# Nanobody design review: a phage XkdN-like protein

The target is a phage XkdN-like protein from Bacillales, possibly a single domain of it: MTKKTLSLAELIQEKAKYKLGGETKTVELTVERLNANIIIEIPEVALCMDALDQKDDETGKKADDYLVYTIIKEPNLKDKELQKVYECTEPTDILEQIFTRGEIADISTFALDAAGFKRGTVKVVEELKN

The starting binder is a 125-residue nanobody: QVQLVESGGGSVQAGGSLRLSCAASGQTLNIRSYGWFRQAPGKEREGVAALRTILGKPYYADSVKGRFTVSLDNAKNTVYLQMNSLKPEDTALYYCAARLTGIGISLSPEEYDYWGQGTQVTVSA

Residues are numbered sequentially along each chain, not by an antibody scheme. All structures and effects on binding here are computational predictions, not measurements.

The site combines a helical face, an acidic loop around target Asp56, and a loop carrying target Phe117 to Arg119. At the start, the binder's CDR3 reaches the helices and the acidic loop, CDR2 lies against target Met49 and Leu52, and both CDR1 and CDR2 meet target Arg119. Each design is built on and compared with the best one so far, called the working design.

## CDR3 at the helices and the acidic loop

Once Ile103→Tyr is introduced, the predicted interaction with the target weakens. This CDR3 isoleucine sits among target Ala51, Ala63, Asp64, Leu67, Ser108 and Leu112, with its backbone hydrogen-bonded to Asp64. The tyrosine design has no reliable pose, so its contacts are unknown. A long, polar-tipped ring may be too much for this largely nonpolar pocket.

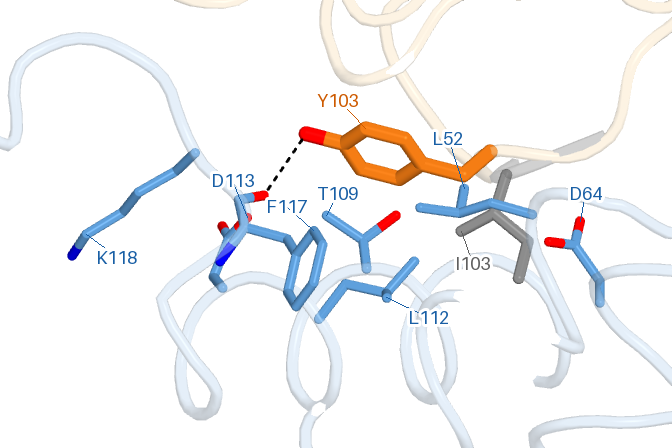
Ile103→Tyr near target Leu52, Asp64, Thr109 and Leu112, with the old side chain gray, the new one orange and target residues blue. Only one of the repeated predictions is pictured each time, with dashes for its possible hydrogen bonds; some don't hold up in repeat predictions, and the text doesn't count them.

If the binder takes on Gly102→Lys, its engagement will likely be impaired. The CDR3 glycine only grazes target Asp64, Ala105 and Thr109. Lysine might seem a natural partner for the aspartate, but the complex cannot be modelled confidently, which suggests there is little room for a side chain.

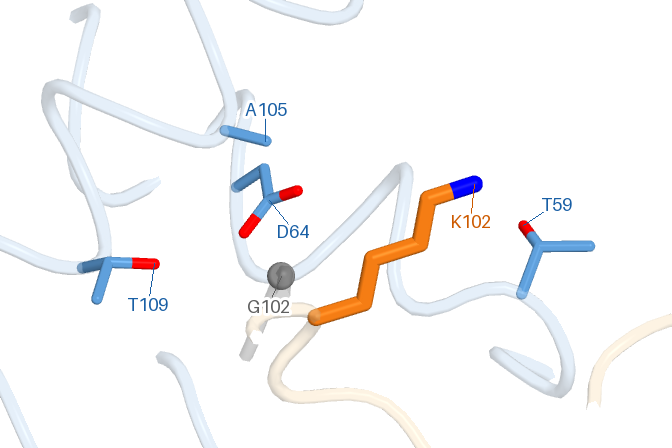
Gly102→Lys beside target Thr59, Asp64, Ala105 and Thr109.

The Ile105→Val design has far higher predicted affinity and becomes the working design. Isoleucine in this CDR3 position rests on target Lys55 and pairs backbone to backbone with Asp56. Valine, one carbon shorter, leaves Lys55 but still bonds to Asp56 through its own backbone.

Nearby, binder Lys57 trades its salt bridge with target Asp53 for a hydrogen bond to the Gln54 backbone, and binder Tyr59 gains packing on target Asp57 and a bond to the Glu58 backbone. Target Asp56 loses a salt bridge with binder Arg99, but also the like charge of binder Glu111. The smaller side chain may let the acidic loop settle more comfortably.

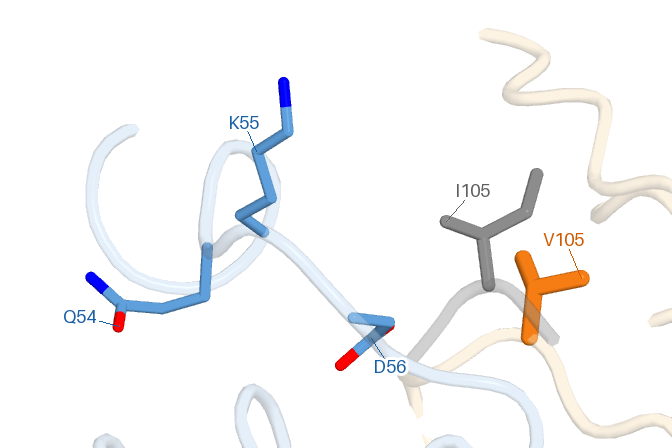
Ile105→Val next to target Gln54, Lys55 and Asp56.

With Leu107→Ile and Glu111→Ser introduced together in CDR3, the modelled interaction strengthens, and both are carried forward. Either side chain at binder position 107 packs against target Glu58 while the backbones pair, and neither residue at 111 has a lasting target contact. Binder Ser106 gains a hydrogen bond to the Glu58 backbone, while binder Val105 loses its bond to target Asp56. Branching near the backbone could steady the loop, and shedding a negative charge could suit an acidic site, but the effects cannot be separated.

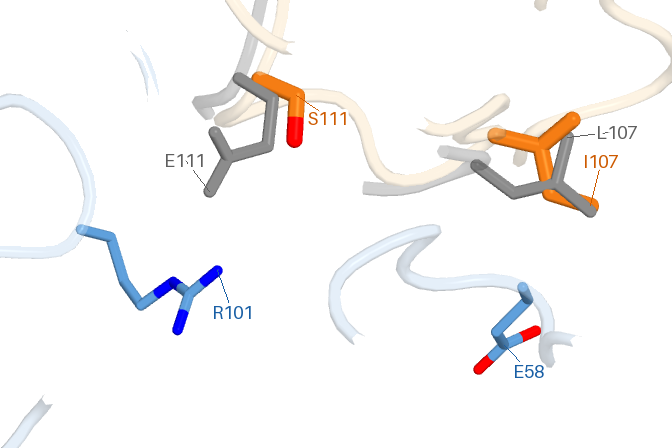
Leu107→Ile and Glu111→Ser, shown with target Glu58 and Arg101.

If the binder adopts Gly102→Leu, its engagement is expected to be severely impaired. In the working design, the glycine backbone hydrogen-bonds to target Thr109. With leucine, no dependable pose emerges. Since a nonpolar replacement fails as well as a charged one, space or backbone shape is the likelier constraint.

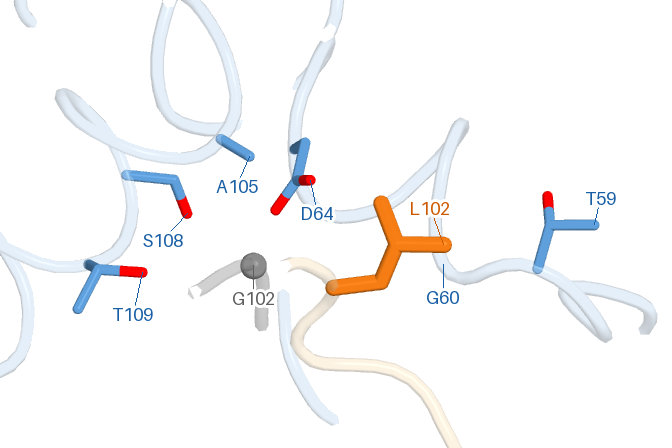
Gly102→Leu among target Asp64, Ala105, Ser108 and Thr109.

## CDR1 and CDR2 around target Leu52 and Arg119

The Leu29→Met design has similar predicted affinity and is not adopted. The CDR1 leucine lies against target Arg119 and Gly120, whereas methionine touches only Arg119, and binder Ile54 loses its packing on target Phe117. Either nonpolar side chain seems adequate at this edge.

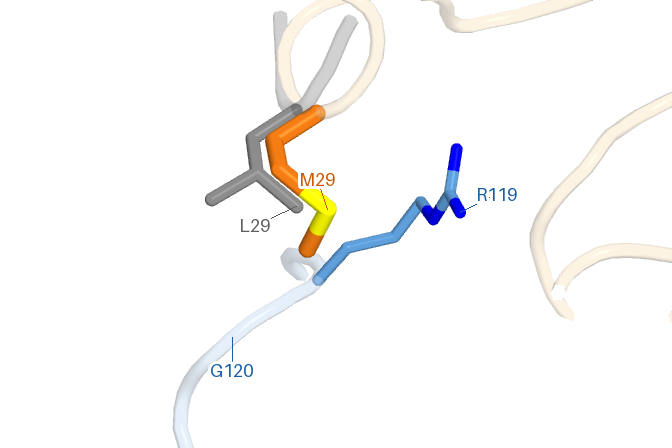
Leu29→Met beside target Arg119 and Gly120.

Once Arg52→Tyr is made in CDR2, the computed interaction weakens. The binder's arginine both packs against target Leu52 and hydrogen-bonds to its backbone. Tyrosine keeps only the packing. Binder Tyr59 gains contact with target Asp56, and binder Ser108 pairs with the target Glu58 backbone, but these apparently do not make up for the arginine.

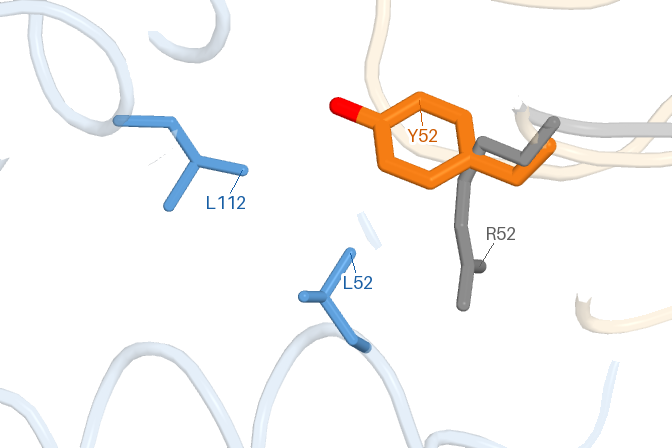
Arg52→Tyr near target Leu52 and Leu112.

If the binder takes on Gly56→Asp, its engagement will likely be preserved, and the working design stays as it is. Neither residue makes a consistent target contact from this CDR2 position, which probably explains the tolerance. Binder Lys57 gains a bond to the target Leu52 backbone and a salt bridge with target Asp56, and binder Tyr59 packs on that aspartate, all without net benefit.

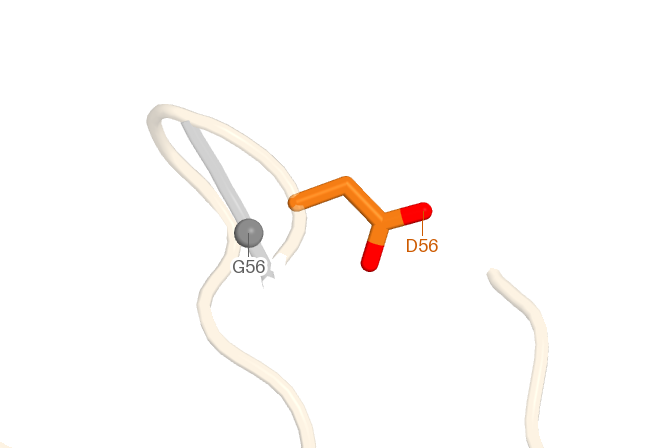
Gly56→Asp, with no target residue close enough to be drawn.

For Ile54→Asp, predicted affinity is about the same, and the mutation is not kept. The CDR2 isoleucine packs against target Phe117 and Lys118, while aspartate merely brushes Phe117. Binder Arg32, Arg52 and Asn74 also lose their hydrogen bonds to target Phe117, Leu52 and Arg119, respectively. The contacts do not explain why this costs so little.

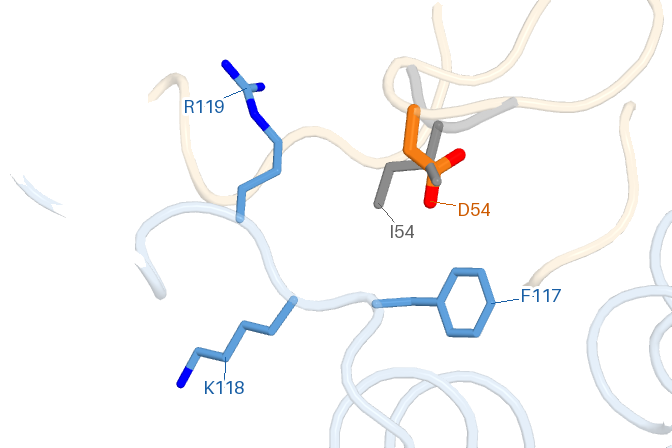
Ile54→Asp facing target Phe117, Lys118 and Arg119.

## The helical face and the Phe117 loop

Once Arg32→Lys and Ile103→Leu are introduced, the predicted interaction weakens sharply. Arg32, in CDR1, packs on target Thr109, forms a salt bridge with Asp113 and bonds to the Phe117 backbone. Lysine retains only the salt bridge. Leucine at binder position 103 keeps its backbone bond to target Asp64 and most of the pocket, but no longer packs on Asp64. Binder Tyr59 also loses its packing on target Asp57 and its bond to Glu58. Both mutations look conservative, and either or both could be responsible.

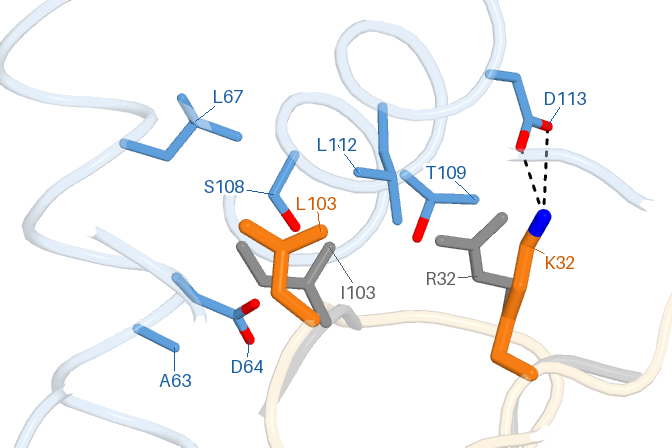
Arg32→Lys and Ile103→Leu against target Ala63, Asp64, Leu67, Thr109, Leu112 and Asp113.

If the binder acquires Arg52→Trp, its engagement will likely be greatly impaired. Tryptophan packs on target Leu52 and reaches Leu112, but like tyrosine it lacks arginine's bond to the Leu52 backbone. Binder Lys57 now bonds to that backbone, and binder Arg99 gains a salt bridge with target Asp64. However, binder Tyr59 and Gly104 lose their bonds to target Glu58 and Asp64. The position seems to suit a flexible hydrogen-bond donor better than a rigid ring.

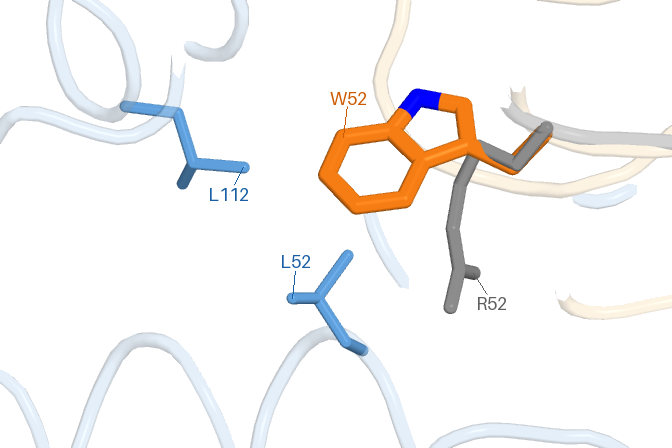
Arg52→Trp alongside target Leu52 and Leu112.

The design combining Ile54→Arg and Tyr59→Phe in CDR2 has lower predicted affinity. Arginine still packs on target Phe117 and adds bonds to the backbone of Phe117 and Lys118. Phenylalanine lies along target Asp56 to Glu58 but, having no hydroxyl, loses tyrosine's bond to the Glu58 backbone. Binder Lys57 gains a salt bridge with target Asp56, while binder Arg32 loses its bond to target Phe117, and framework Asn74 and Asn77 lose theirs to target Arg119. The decline cannot be assigned to one mutation.

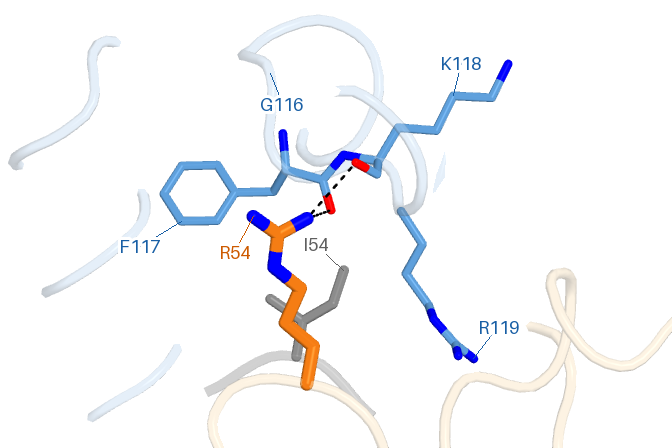
Ile54→Arg beside target Gly116, Phe117, Lys118 and Arg119.

With Gly102→Ser, the modelled interaction becomes much weaker. The glycine's backbone bond to target Thr109 gives way to a complex that cannot be placed with confidence. Even a small side chain appears to be too much, or the loop may need a backbone conformation that only glycine adopts easily.

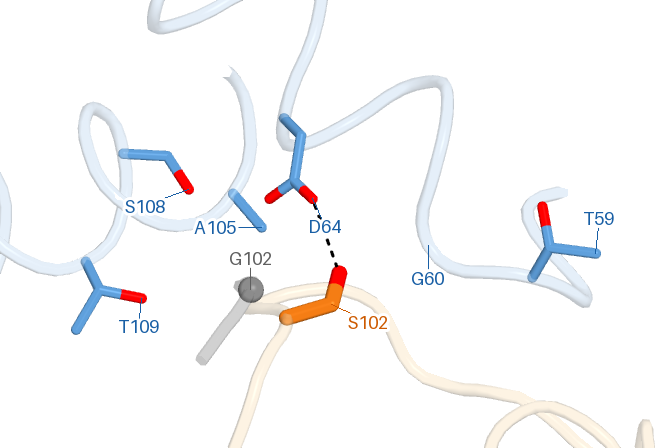
Gly102→Ser surrounded by target Gly60, Asp64, Ala105, Ser108 and Thr109.

If the binder takes on Ile54→Thr, its engagement is expected to suffer. Threonine gives up the packing on target Phe117 and Lys118 and only skims Arg119, and binder Arg32 loses its bond to the Phe117 backbone. Aspartate sheds much the same contacts without a penalty, so lost packing alone does not account for this result.

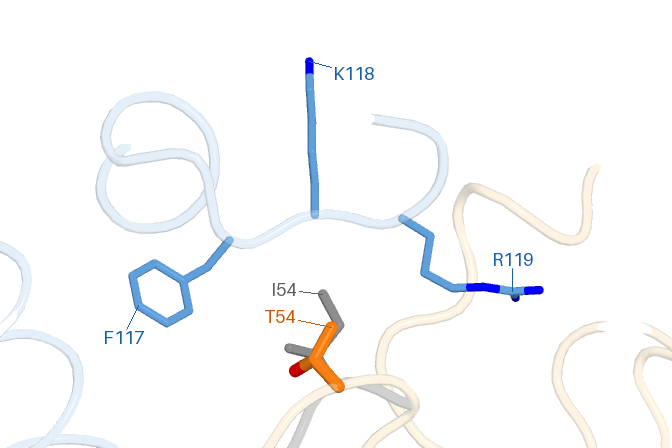
Ile54→Thr near target Phe117, Lys118 and Arg119.

The Arg32→Met design has higher predicted affinity and becomes the working design. Methionine keeps the packing on target Thr109 but gives up the Asp113 salt bridge and the Phe117 backbone bond. Binder Leu55 gains packing on target Leu52, while binder Lys57 forms a salt bridge with target Asp56 and binder Val105 regains its backbone bond to it. Binder Ile54 leaves target Lys118, and framework Asn74 and Asn77 lose their bonds to target Arg119. Packing on Thr109, absent in the lysine design, may matter more here than pairing charges.

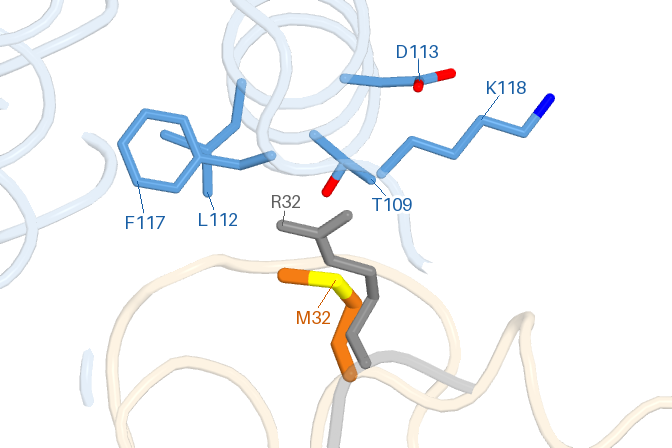
Arg32→Met near target Thr109, Leu112, Asp113 and Phe117.

## Around target Asp56 and Asp64

Once Val105→Leu is introduced, the predicted interaction weakens. Valine packs on target Asp56 and bonds to it through the backbone. Leucine keeps the bond and adds backbone pairing with target Gly60, but loses the packing. Binder Leu55 and Asn74 gain contacts with target Phe117 and Arg119, yet binder Lys57 loses its links to target Gln54 and Asp56, and binder Tyr59 its bond to target Glu58. Like isoleucine, leucine may be too large for the acidic loop to sit well against CDR2.

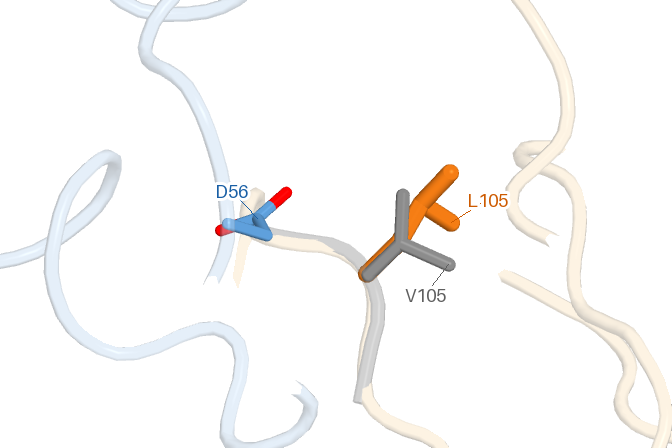
Val105→Leu next to target Asp56.

If the binder takes on both Leu55→Ala and Gly102→Ser, its engagement will likely be badly impaired. Leu55, in CDR2, covers target Met49 and Leu52, and the glycine bonds to target Thr109, but the double mutant yields no trustworthy pose. Serine alone has a similar effect in an earlier design, so the cost of trimming Leu55 remains unknown.

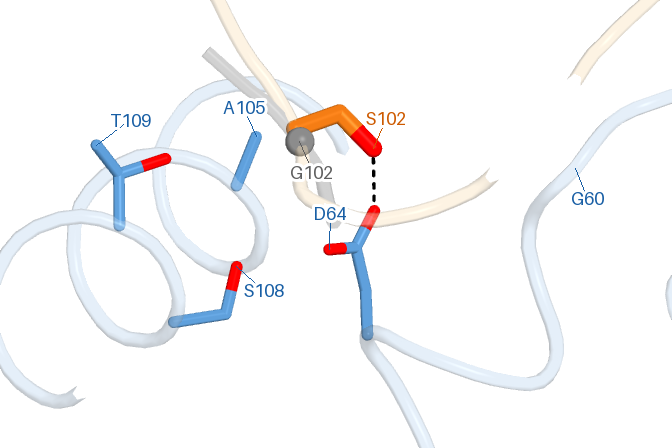
Gly102→Ser near target Gly60, Asp64, Ala105, Ser108 and Thr109.

For Gly104→Lys, predicted affinity is far lower. This CDR3 glycine hydrogen-bonds to target Asp64 through its backbone, and the lysine design has no reliable binding pose. Despite the acidic surroundings, a long side chain probably obstructs the close approach that this bond requires.

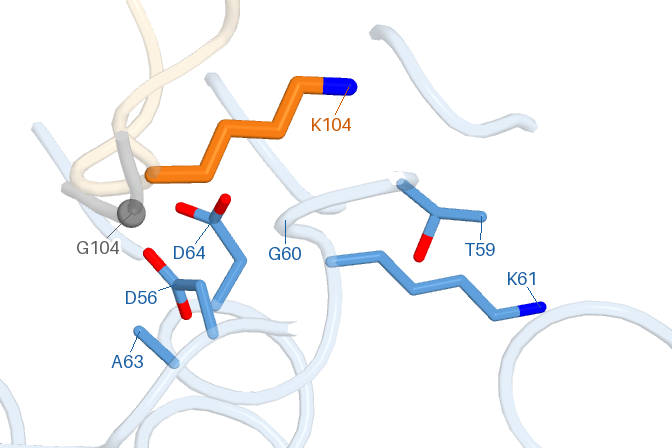
Gly104→Lys among target Asp56, Thr59, Gly60, Lys61, Ala63 and Asp64.

## What the target wants from a binder

The best design carries Arg32→Met, Ile105→Val, Leu107→Ile and Glu111→Ser. Its interface is modelled confidently, and it is predicted to bind far better than the starting nanobody.

Its sequence is: QVQLVESGGGSVQAGGSLRLSCAASGQTLNIMSYGWFRQAPGKEREGVAALRTILGKPYYADSVKGRFTVSLDNAKNTVYLQMNSLKPEDTALYYCAARLTGIGVSISPESYDYWGQGTQVTVSA

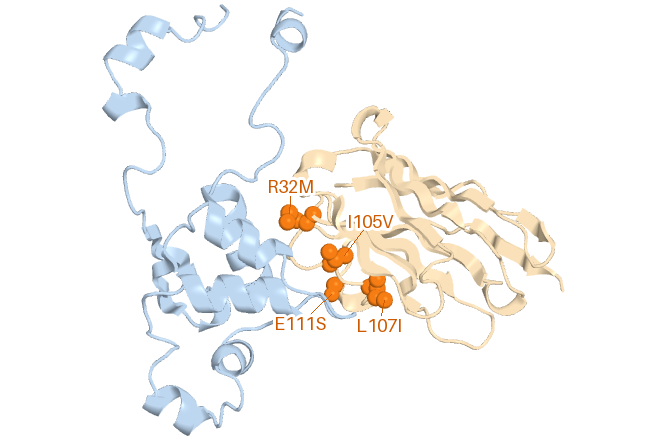
The whole final complex, with the target pale blue, the binder pale orange and side chains that differ from the start as orange spheres.

The predictions favor a CDR3 that brings its backbone close to the target. Binder Gly102 and Gly104 bond to target Thr109 and Asp64, and between them Ile103 fills the pocket of target Ala63, Asp64, Leu67, Ser108 and Leu112. Along the acidic loop, they favor compact valine at binder position 105, followed by Ser106, Ile107 and Ser108, which hydrogen-bond to the target Glu58 backbone. Ile107 and Ser111 are supported only as a pair.

In CDR2, the models prefer arginine at binder position 52, where it can both pack on target Leu52 and bond to its backbone. Binder Leu55 covers the nonpolar patch at target Met49, and binder Lys57 and Tyr59 hold the acidic loop, though none of these is mutated alone. In CDR1, methionine is favored over arginine against target Thr109. Binder positions 29 and 56 tolerate the mutations tried, while position 54 gives mixed results.

The predictions argue against replacing binder Gly102, putting lysine at 104, tyrosine at 103 or aromatic rings at 52, and going larger than valine at 105. Although the site is acidic, they favor close fit and backbone hydrogen bonds over positive charge added at the CDR3 contact.